Student: What kind of surface does the binder cover on this target, a bacterial DUF6985 domain-containing protein?

Tutor: It is mostly loops, with some strand and a little helix, and it mixes acidic side chains with aromatic and aliphatic ones. Every structure and outcome here comes from prediction, with no binding measurements behind it.

Student: Here is the target sequence: MKKDELFGEIVYEDLWIGTTEITMFGKNPKILLNIYGEENEEITPNQRDAFSQFKANITNIVKESEDEIFKYYLENFEDYRAMQSDSEEVEKIAPKISSIEELGKLVTPTCLLIRYDFDDGIRRVGILCDCTWEREHGLGISIEDEKVLEVGLQDIVL

And this is the starting design, a 64-residue minibinder: SRRKNAIKAPKYIYQLSKLLPSLSKEDAEKALETAEELKKVISGESPDAEEAIKKAEEKIKEFQ

Backbone model:
């Protein structure tokens, strides 16, 4: 375990692991912070900038993320409903919703991921979430240079 | 396991990308093919994720 001026306490277990906070769907949970890298390599200036710029812009990034998740859900929830044979369960996992507040009952952020530095100047961040409609693959929000690029399964940010 | 593959595949893609500038044209083509197979592991589209990971490990060792 080491203490970092920017990240706080972090430990290496296959990648760097710490904790952070996020305000999303009107809640402020403590979540995992994961930083890709090797134990014997330094976290790069690009990766440090990705975290600091994310935090500096968090209100706008989270708002965009919530809106893009809402779009994603509305585009796909009928398909997820069709996969469920239990009518009571379908209303729990993939209800018809009309607000961000309702969406927030279905989505739980669990990890902020700082991705690898590919030496191209792009700051790459992912938000990993659990969601009720896709429990095996979860939900991922891909963010580049403080803009939401894509919402999909968690694999899009790994 | 799936978790280990989800950590290894992005790591190996990154390692291959760092090696690319130093590789011959032939080896760079092999590295890019390997990276594409690793992307399939990440997306769950690989027919044999463990074999793809093992092959990537062998290629990375060969190139280093």
């Amino acid at each position: 375990m080491k203490k970092d001026e920017l990240f706080g306490e972090i430990v290496y277990e296959d990648l760097w692991i710490g904790t952070t906070e996020i305000t999303m769907f009107g809640k402020n949970p403590k979540i995992l912070l994961n930083i890709y890298g090797e134990e014997n390599e330094e976290i790069t200036p690009n990766q440090r900038d990705a975290f600091s710029q994310f935090k500096a812009n968090i209100t706008n990034i989270v708002k965009e993320s919530e809106d893009e998740i809402f779009k994603y859900y509305l585009e796909n929830f009928e398909d997820y409903r069709a996969m469920q044979s239990d009518s009571e369960e379908v209303e729990k996992i993939a209800p018809k919703i009309s607000s961000i507040e309702e969406l927030g009952k279905l989505v739980t952020p669990t990890c902020l991921l700082i991705r690898y530095d590919f030496d191209d100047g792009i700051r790459r961040v992912g938000i990993l979430c659990d969601c009720t409609w896709e429990r095996e693959h979860g939900l991922g929000i891909s963010i580049e240079d403080e803009k939401v690029l894509e919402v999909g399964l968690q694999d899009i940010v790994l | 396991s799936r978790r280990k593959n989800a950590i290894k595949a992005p790591k190996y893609i990154y390692q291959l990308s760092k090696l690319l500038p130093s590789l011959s044209k032939e080896d760079a083509e092999k590295a890019l093919e390997t990276a594409e197979e690793l992307k399939k592991v990440i997306s769950g589209e690989s027919p044999d994720a463990e074999e793809a990971i093992k092959k990537a490990e062998e290629k990375i060792k060969e190139f280093q």

How do they meet?

Tutor: Mainly through the binder's first helix. Its R2 forms a salt bridge with target E136, I7 lies against target D14, and P10 against target Y36 and L158. Binder K11 pairs with target E38 and touches Y116. Binder Y14 rests on target Y116 and F118, with binder S17 also meeting F118. From the second helix, I42 reaches target D155.

Student: Each round mutates the best design so far, the template. What does I13V do?

Tutor: It scores below the template. Binder I13, in the first helix, has no steady target contact, yet with valine the model cannot place the binder confidently. Losing a methyl group might disturb the binder's own packing, but the contacts don't explain the result.

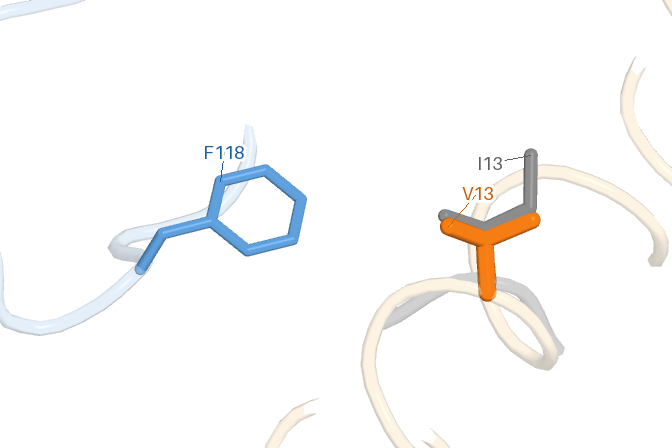
Binder mutation I13V near target F118, with the old side chain gray, the new one orange and target residues blue. Each close-up shows one of several predicted models, with close polar atoms joined by dashes; a bond that most other predictions lack is treated as absent in the text.

Student: What about K18G/S43F?

Tutor: That is a poorer predicted binder. In the template, K18 has no lasting partner on the target, and S43, in the second helix, only grazes target D155. The mutant's placement is uncertain. Glycine may loosen the first helix, or phenylalanine may crowd the interface.

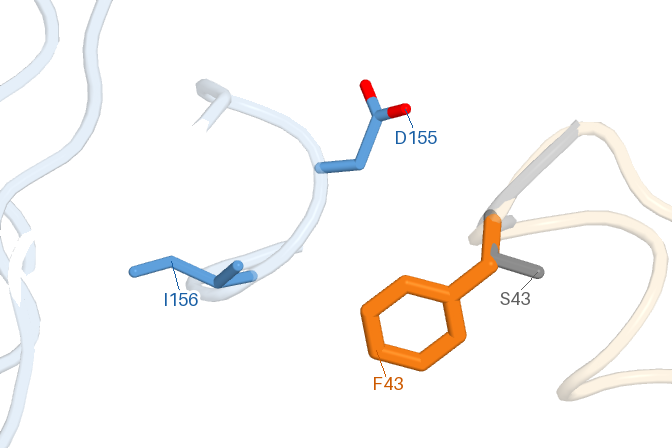
Binder S43F with target D155 and I156.

Student: And Y14T/K18Q?

Tutor: It scores far below the template. Binder Y14 lays its ring against target Y116 and F118, which short, branched threonine is unlikely to imitate, and no reliable complex emerges. The lost ring is the natural suspect, though K18 changes too.

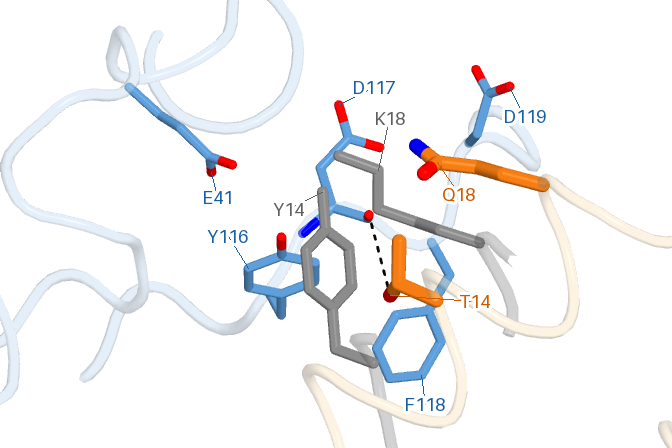
Binder Y14T/K18Q with target E41, Y116, D117, F118 and D119.

Student: How does S17I/S43Y fare?

Tutor: The pair makes a poorer predicted binder. Two small serines, one against target F118 and one at the edge of target D155, become bulkier, and the binding arrangement becomes doubtful. Either replacement could be responsible.

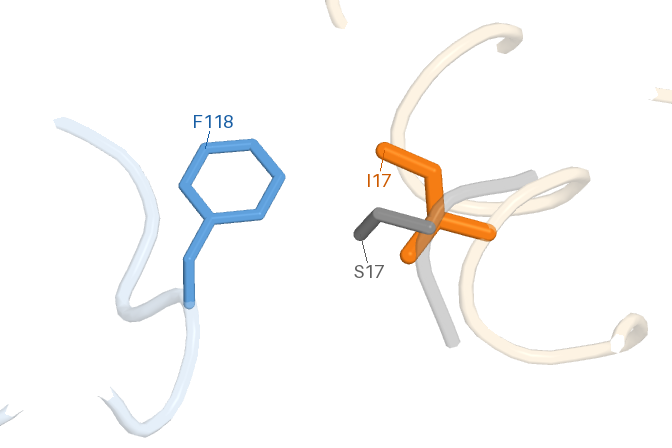
Binder S17I beside target F118.

Student: What happens with I7R/S17F?

Tutor: This scores below the template. Originally I7 touches target D14 and S17 touches target F118. Arginine near an aspartate and a ring near a ring both sound reasonable, but the mutant has no dependable placement in which to check either pairing.

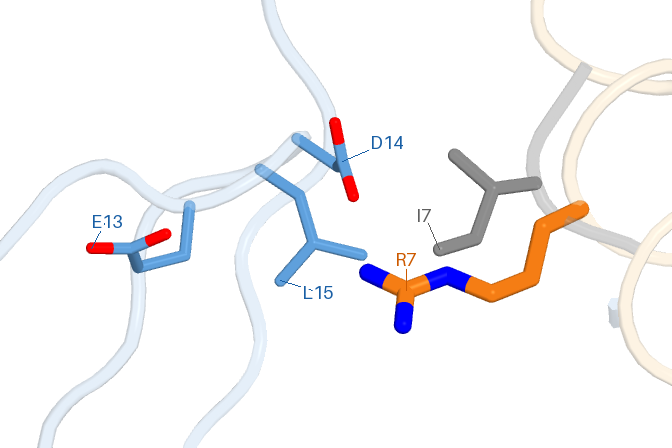
Binder I7R with target E13, D14 and L15.

Student: What does Y14L do alone?

Tutor: It gives a far poorer predicted binder. With the tyrosine gone from target Y116 and F118, the model loses confidence in the complex. Leucine is hydrophobic, so greasiness alone seems insufficient; those aromatic residues probably suit a broad, flat partner.

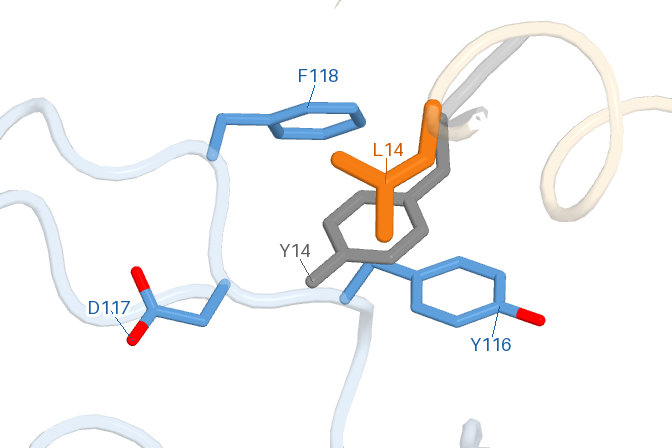
Binder Y14L with target Y116, D117 and F118.

Student: And Y14H?

Tutor: It scores below the template, though less severely than leucine. Again the binder's position is unresolved. Histidine keeps a flat ring but is smaller and more polar, so it may replace only part of tyrosine's packing against target Y116 and F118.

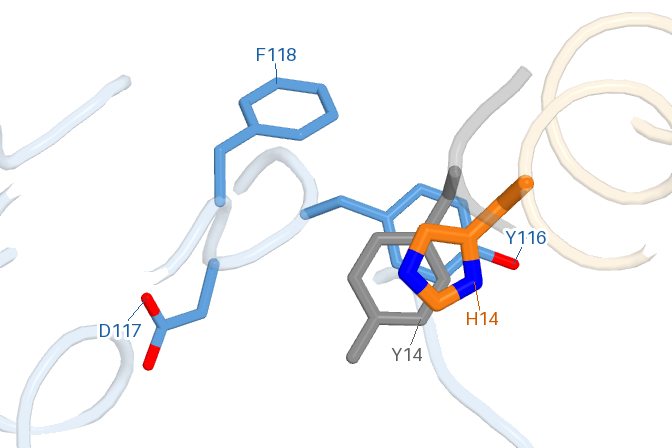
Binder Y14H beside target Y116, D117 and F118.

Student: What comes of S43A?

Tutor: It scores about level with the template, which stays. Alanine brushes target D155 just as serine does, suggesting that the serine hydroxyl contributes little.

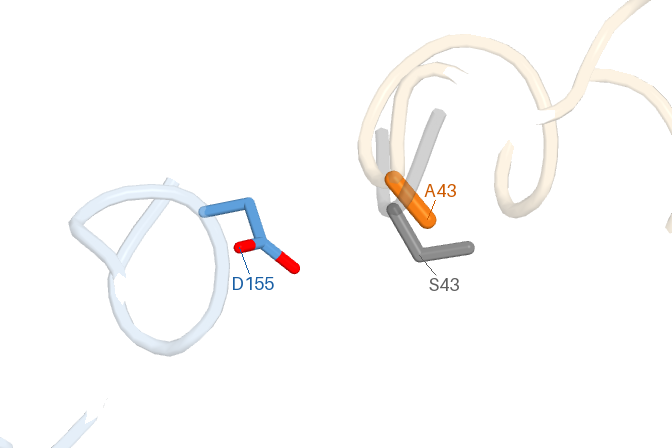
Binder S43A near target D155.

Student: How about K11Y?

Tutor: The result is a far poorer predicted binder. Binder K11 offers a positive charge to target E38 and rests against target Y116. Tyrosine cannot form that salt bridge, and its rigid ring may fit badly. No trustworthy arrangement is found.

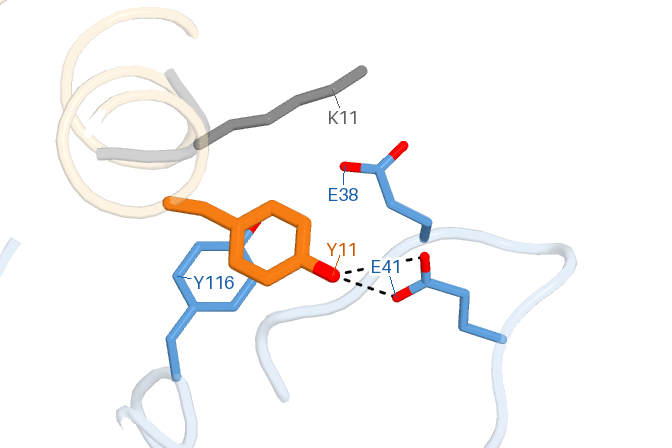
Binder K11Y with target E38, E41 and Y116.

Student: What does S43T change?

Tutor: The outcome is essentially unchanged, so serine stays. Threonine lightly touches target H137 as well as D155. Elsewhere, binder I7 meets target L15, and binder K11 and Q15 gain hydrogen bonds to target Y12 and E38 respectively, while K11 loses its packing against E38. Extra contacts need not mean a better design.

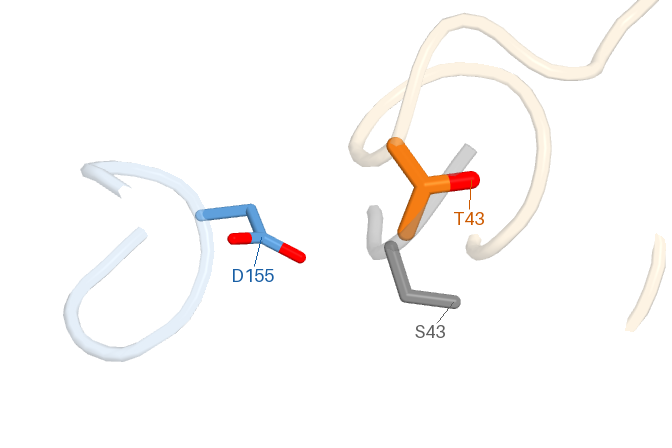
Binder S43T near target D155.

Student: And Q15M?

Tutor: It roughly ties with the template and is not kept. Glutamine, in the first helix, only skims target E38, and methionine finds no steady partner, so little seems to be at stake.

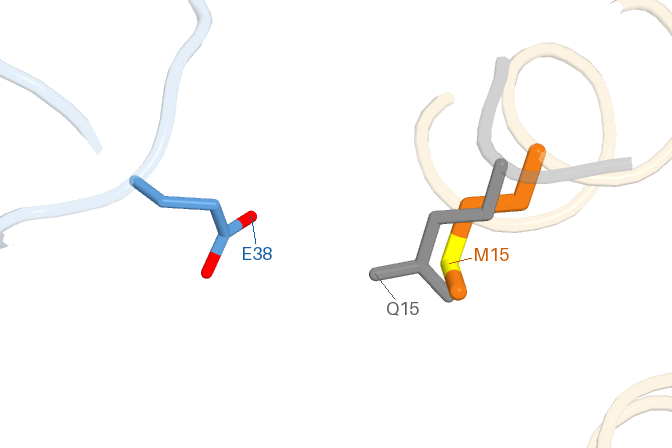
Binder Q15M near target E38.

Student: Where does K11L land?

Tutor: Far below the template. Leucine keeps some hydrocarbon bulk but lacks lysine's reach and its charge for target E38, and the binder no longer docks convincingly. Together with K11Y, this suggests that packing alone cannot replace the lysine.

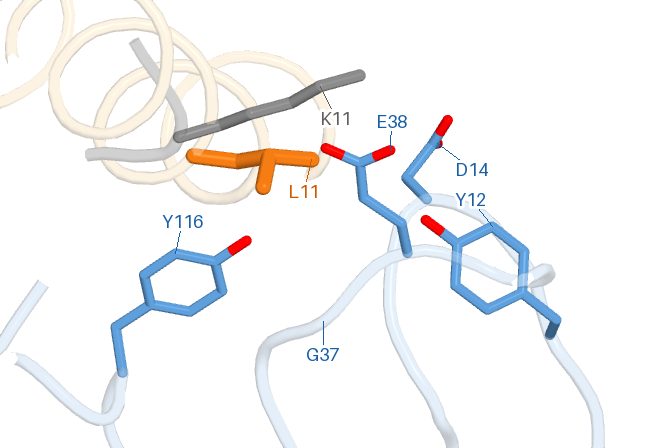
Binder K11L with target Y12, D14, G37, E38 and Y116.

Student: What about P10A?

Tutor: It is a better predicted binder and becomes the template. Alanine keeps proline's contact with target Y36 but gives up L158. Binder R3 gains a hydrogen bond to target N34, while K11 gains them to target Y12 and the backbone of target D14, losing its packing on E38 but keeping the salt bridge. Proline lacks the backbone NH that helices use for hydrogen bonding, so alanine may let this helix settle more favorably.

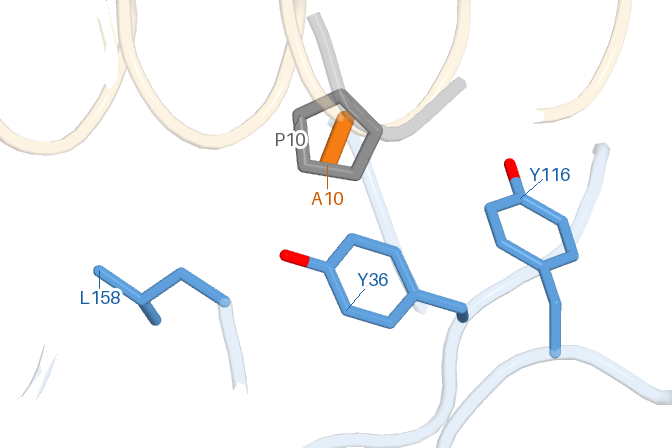
Binder P10A with target Y36, Y116 and L158.

Student: On that template, what does K11E do?

Tutor: It scores below the template. Lysine's hydrogen bonds, packing and salt bridge give way to a negative charge near target E38, and binder K4 loses its salt bridge with target D14. Repulsion is a likely contributor. The drop is milder than for tyrosine or leucine, but the template differs, so they aren't directly comparable.

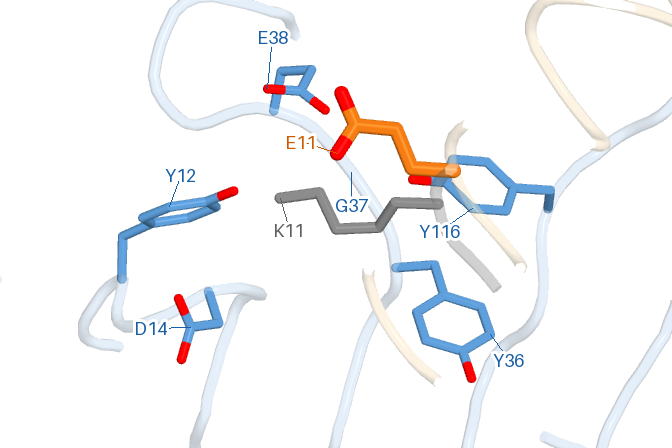
Binder K11E among target Y12, D14, Y36, E38 and Y116.

Student: How does I7M do?

Tutor: Methionine makes a poorer predicted binder. Isoleucine here contacts target D14, L15 and Y36; methionine retains L15 and Y36 but misses D14. A new hydrogen bond from binder Q15 to target E38 does not compensate. Isoleucine's compact, branched shape may fit better than a flexible chain.

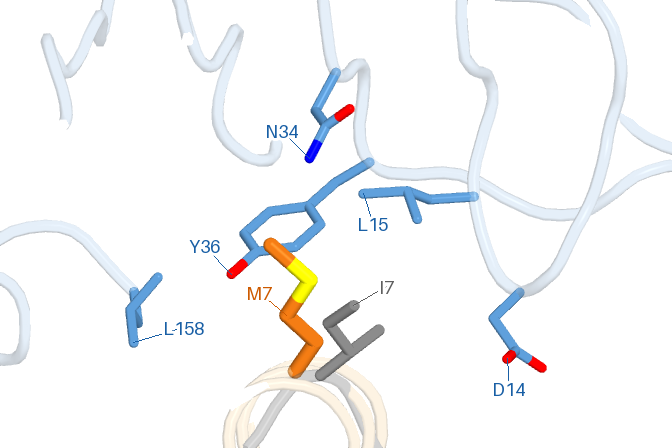
Binder I7M with target D14, L15, N34, Y36 and L158.

Student: And L32E/A52V?

Tutor: This scores above the template, and both mutations carry forward. Neither position 32, in the binder's second helix, nor 52, in its third, has steady target contact before or after, so the contacts don't explain the gain. An effect on the binder's own fold is possible, but neither mutation can be credited separately.

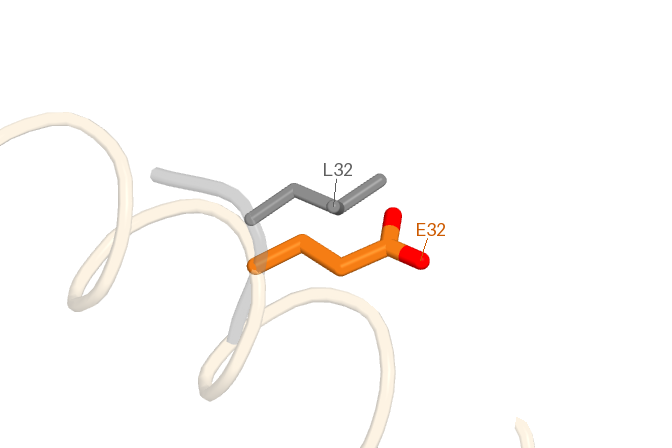
Binder L32E, with no target residue close enough to be drawn.

Student: What is the effect of I7V/I42T?

Tutor: It yields a poorer predicted binder. Valine keeps target D14 but trades L15 for Y36. Threonine only grazes target D155 and L158, where I42 sits snugly. Binder K11 loses its backbone hydrogen bond to target D14 and its packing on Y36 and Y116, although it gains packing on E38, as binder S17 does on target F118. The smaller side chains may shift the binder's seating, with their shares unknown.

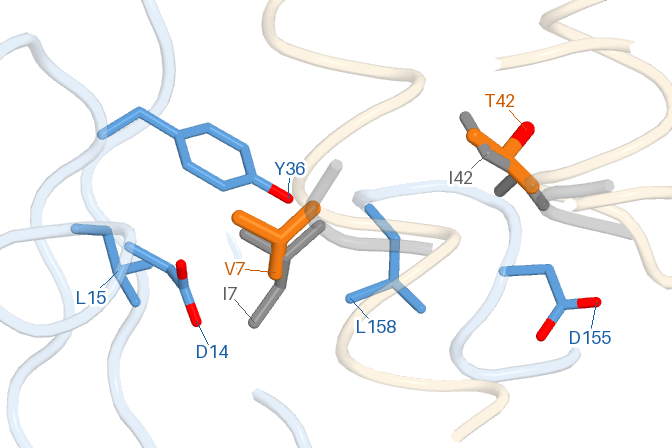
Binder I7V/I42T with target D14, L15, Y36, D155 and L158.

Student: What about R2Q/Y14L?

Tutor: It scores far below the template. There, R2 lies against target H137 and hydrogen-bonds to it, while Y14 contacts target Y116 and F118 and hydrogen-bonds to the backbone of D117. The mutant cannot be positioned with confidence. Y14L's earlier showing could account for this, leaving R2Q's effect unclear.

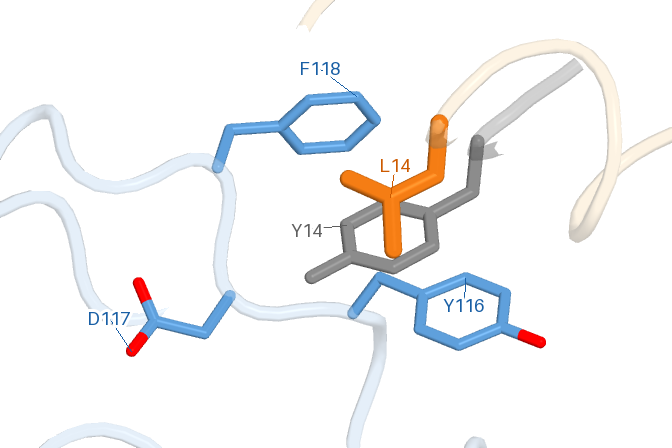
Binder Y14L near target Y116, D117 and F118.

Student: And S17F by itself?

Tutor: It is a better predicted binder and is kept. Serine scarcely reaches target F118 in this template, whereas phenylalanine lies against both F118 and D119, plausibly extending the aromatic patch beside binder Y14. Binder K11 gains packing on target D14, and K18 on target D119. In exchange, R2 and K11 lose packing on target H137 and Y116 respectively, and Y14 loses its backbone hydrogen bond to target D117. This points to I7R as the trouble in the earlier pair, though the template has changed since.

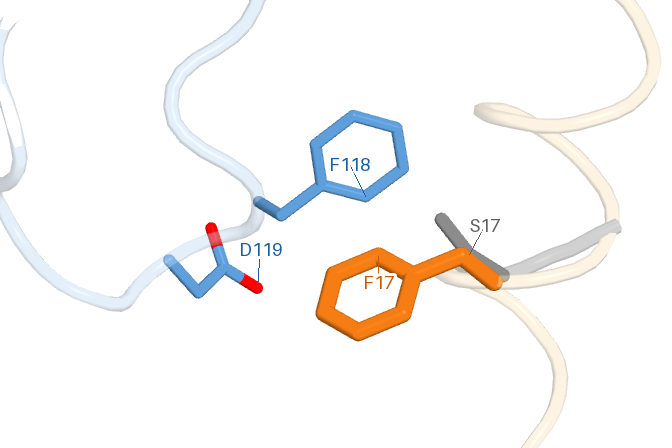
Binder S17F with target F118 and D119.

Student: Which design is best overall?

Tutor: The one carrying P10A/S17F/L32E/A52V, a far better predicted binder than the start, with a confidently modelled interface. Its sequence is: SRRKNAIKAAKYIYQLFKLLPSLSKEDAEKAEETAEELKKVISGESPDAEEVIKKAEEKIKEFQ

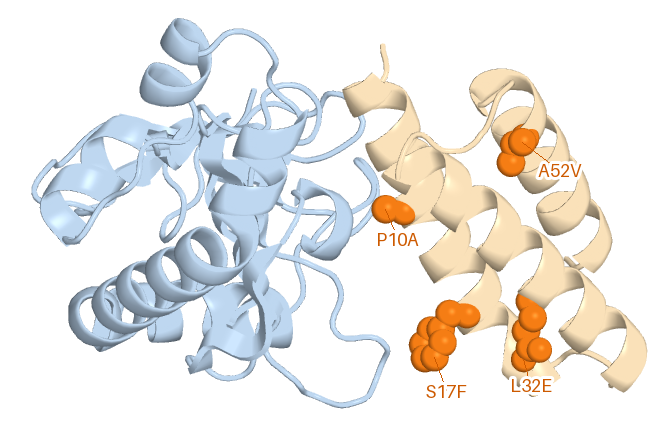
The whole final complex, with the target pale blue, the binder pale orange and side chains that differ from the start as orange spheres.

Student: So what does this target want from a binder?

Tutor: The predictions favor a helix that combines aromatic packing with positive charges for the acidic loops. On the binder, they favor tyrosine at 14 against target Y116 and F118, phenylalanine at 17 against target F118 and D119, and lysine at 11 to pair with target E38 and hydrogen-bond to Y12 and the D14 backbone. They also prefer isoleucine at 7 against target D14 and L15, and alanine over proline at 10 beside target Y36.

Around these, binder K4 and K18 form salt bridges with target D14 and D119, binder R2 and R3 hydrogen-bond to target H137 and N34, and binder I42 covers target D155 and L158, though none of their contributions is isolated. Binder position 15 tolerates methionine, and 43 tolerates small side chains. The predictions argue against methionine at 7 and, most clearly, against removing the positive charge at 11 or trading the tyrosine at 14 for a smaller or nonaromatic side chain.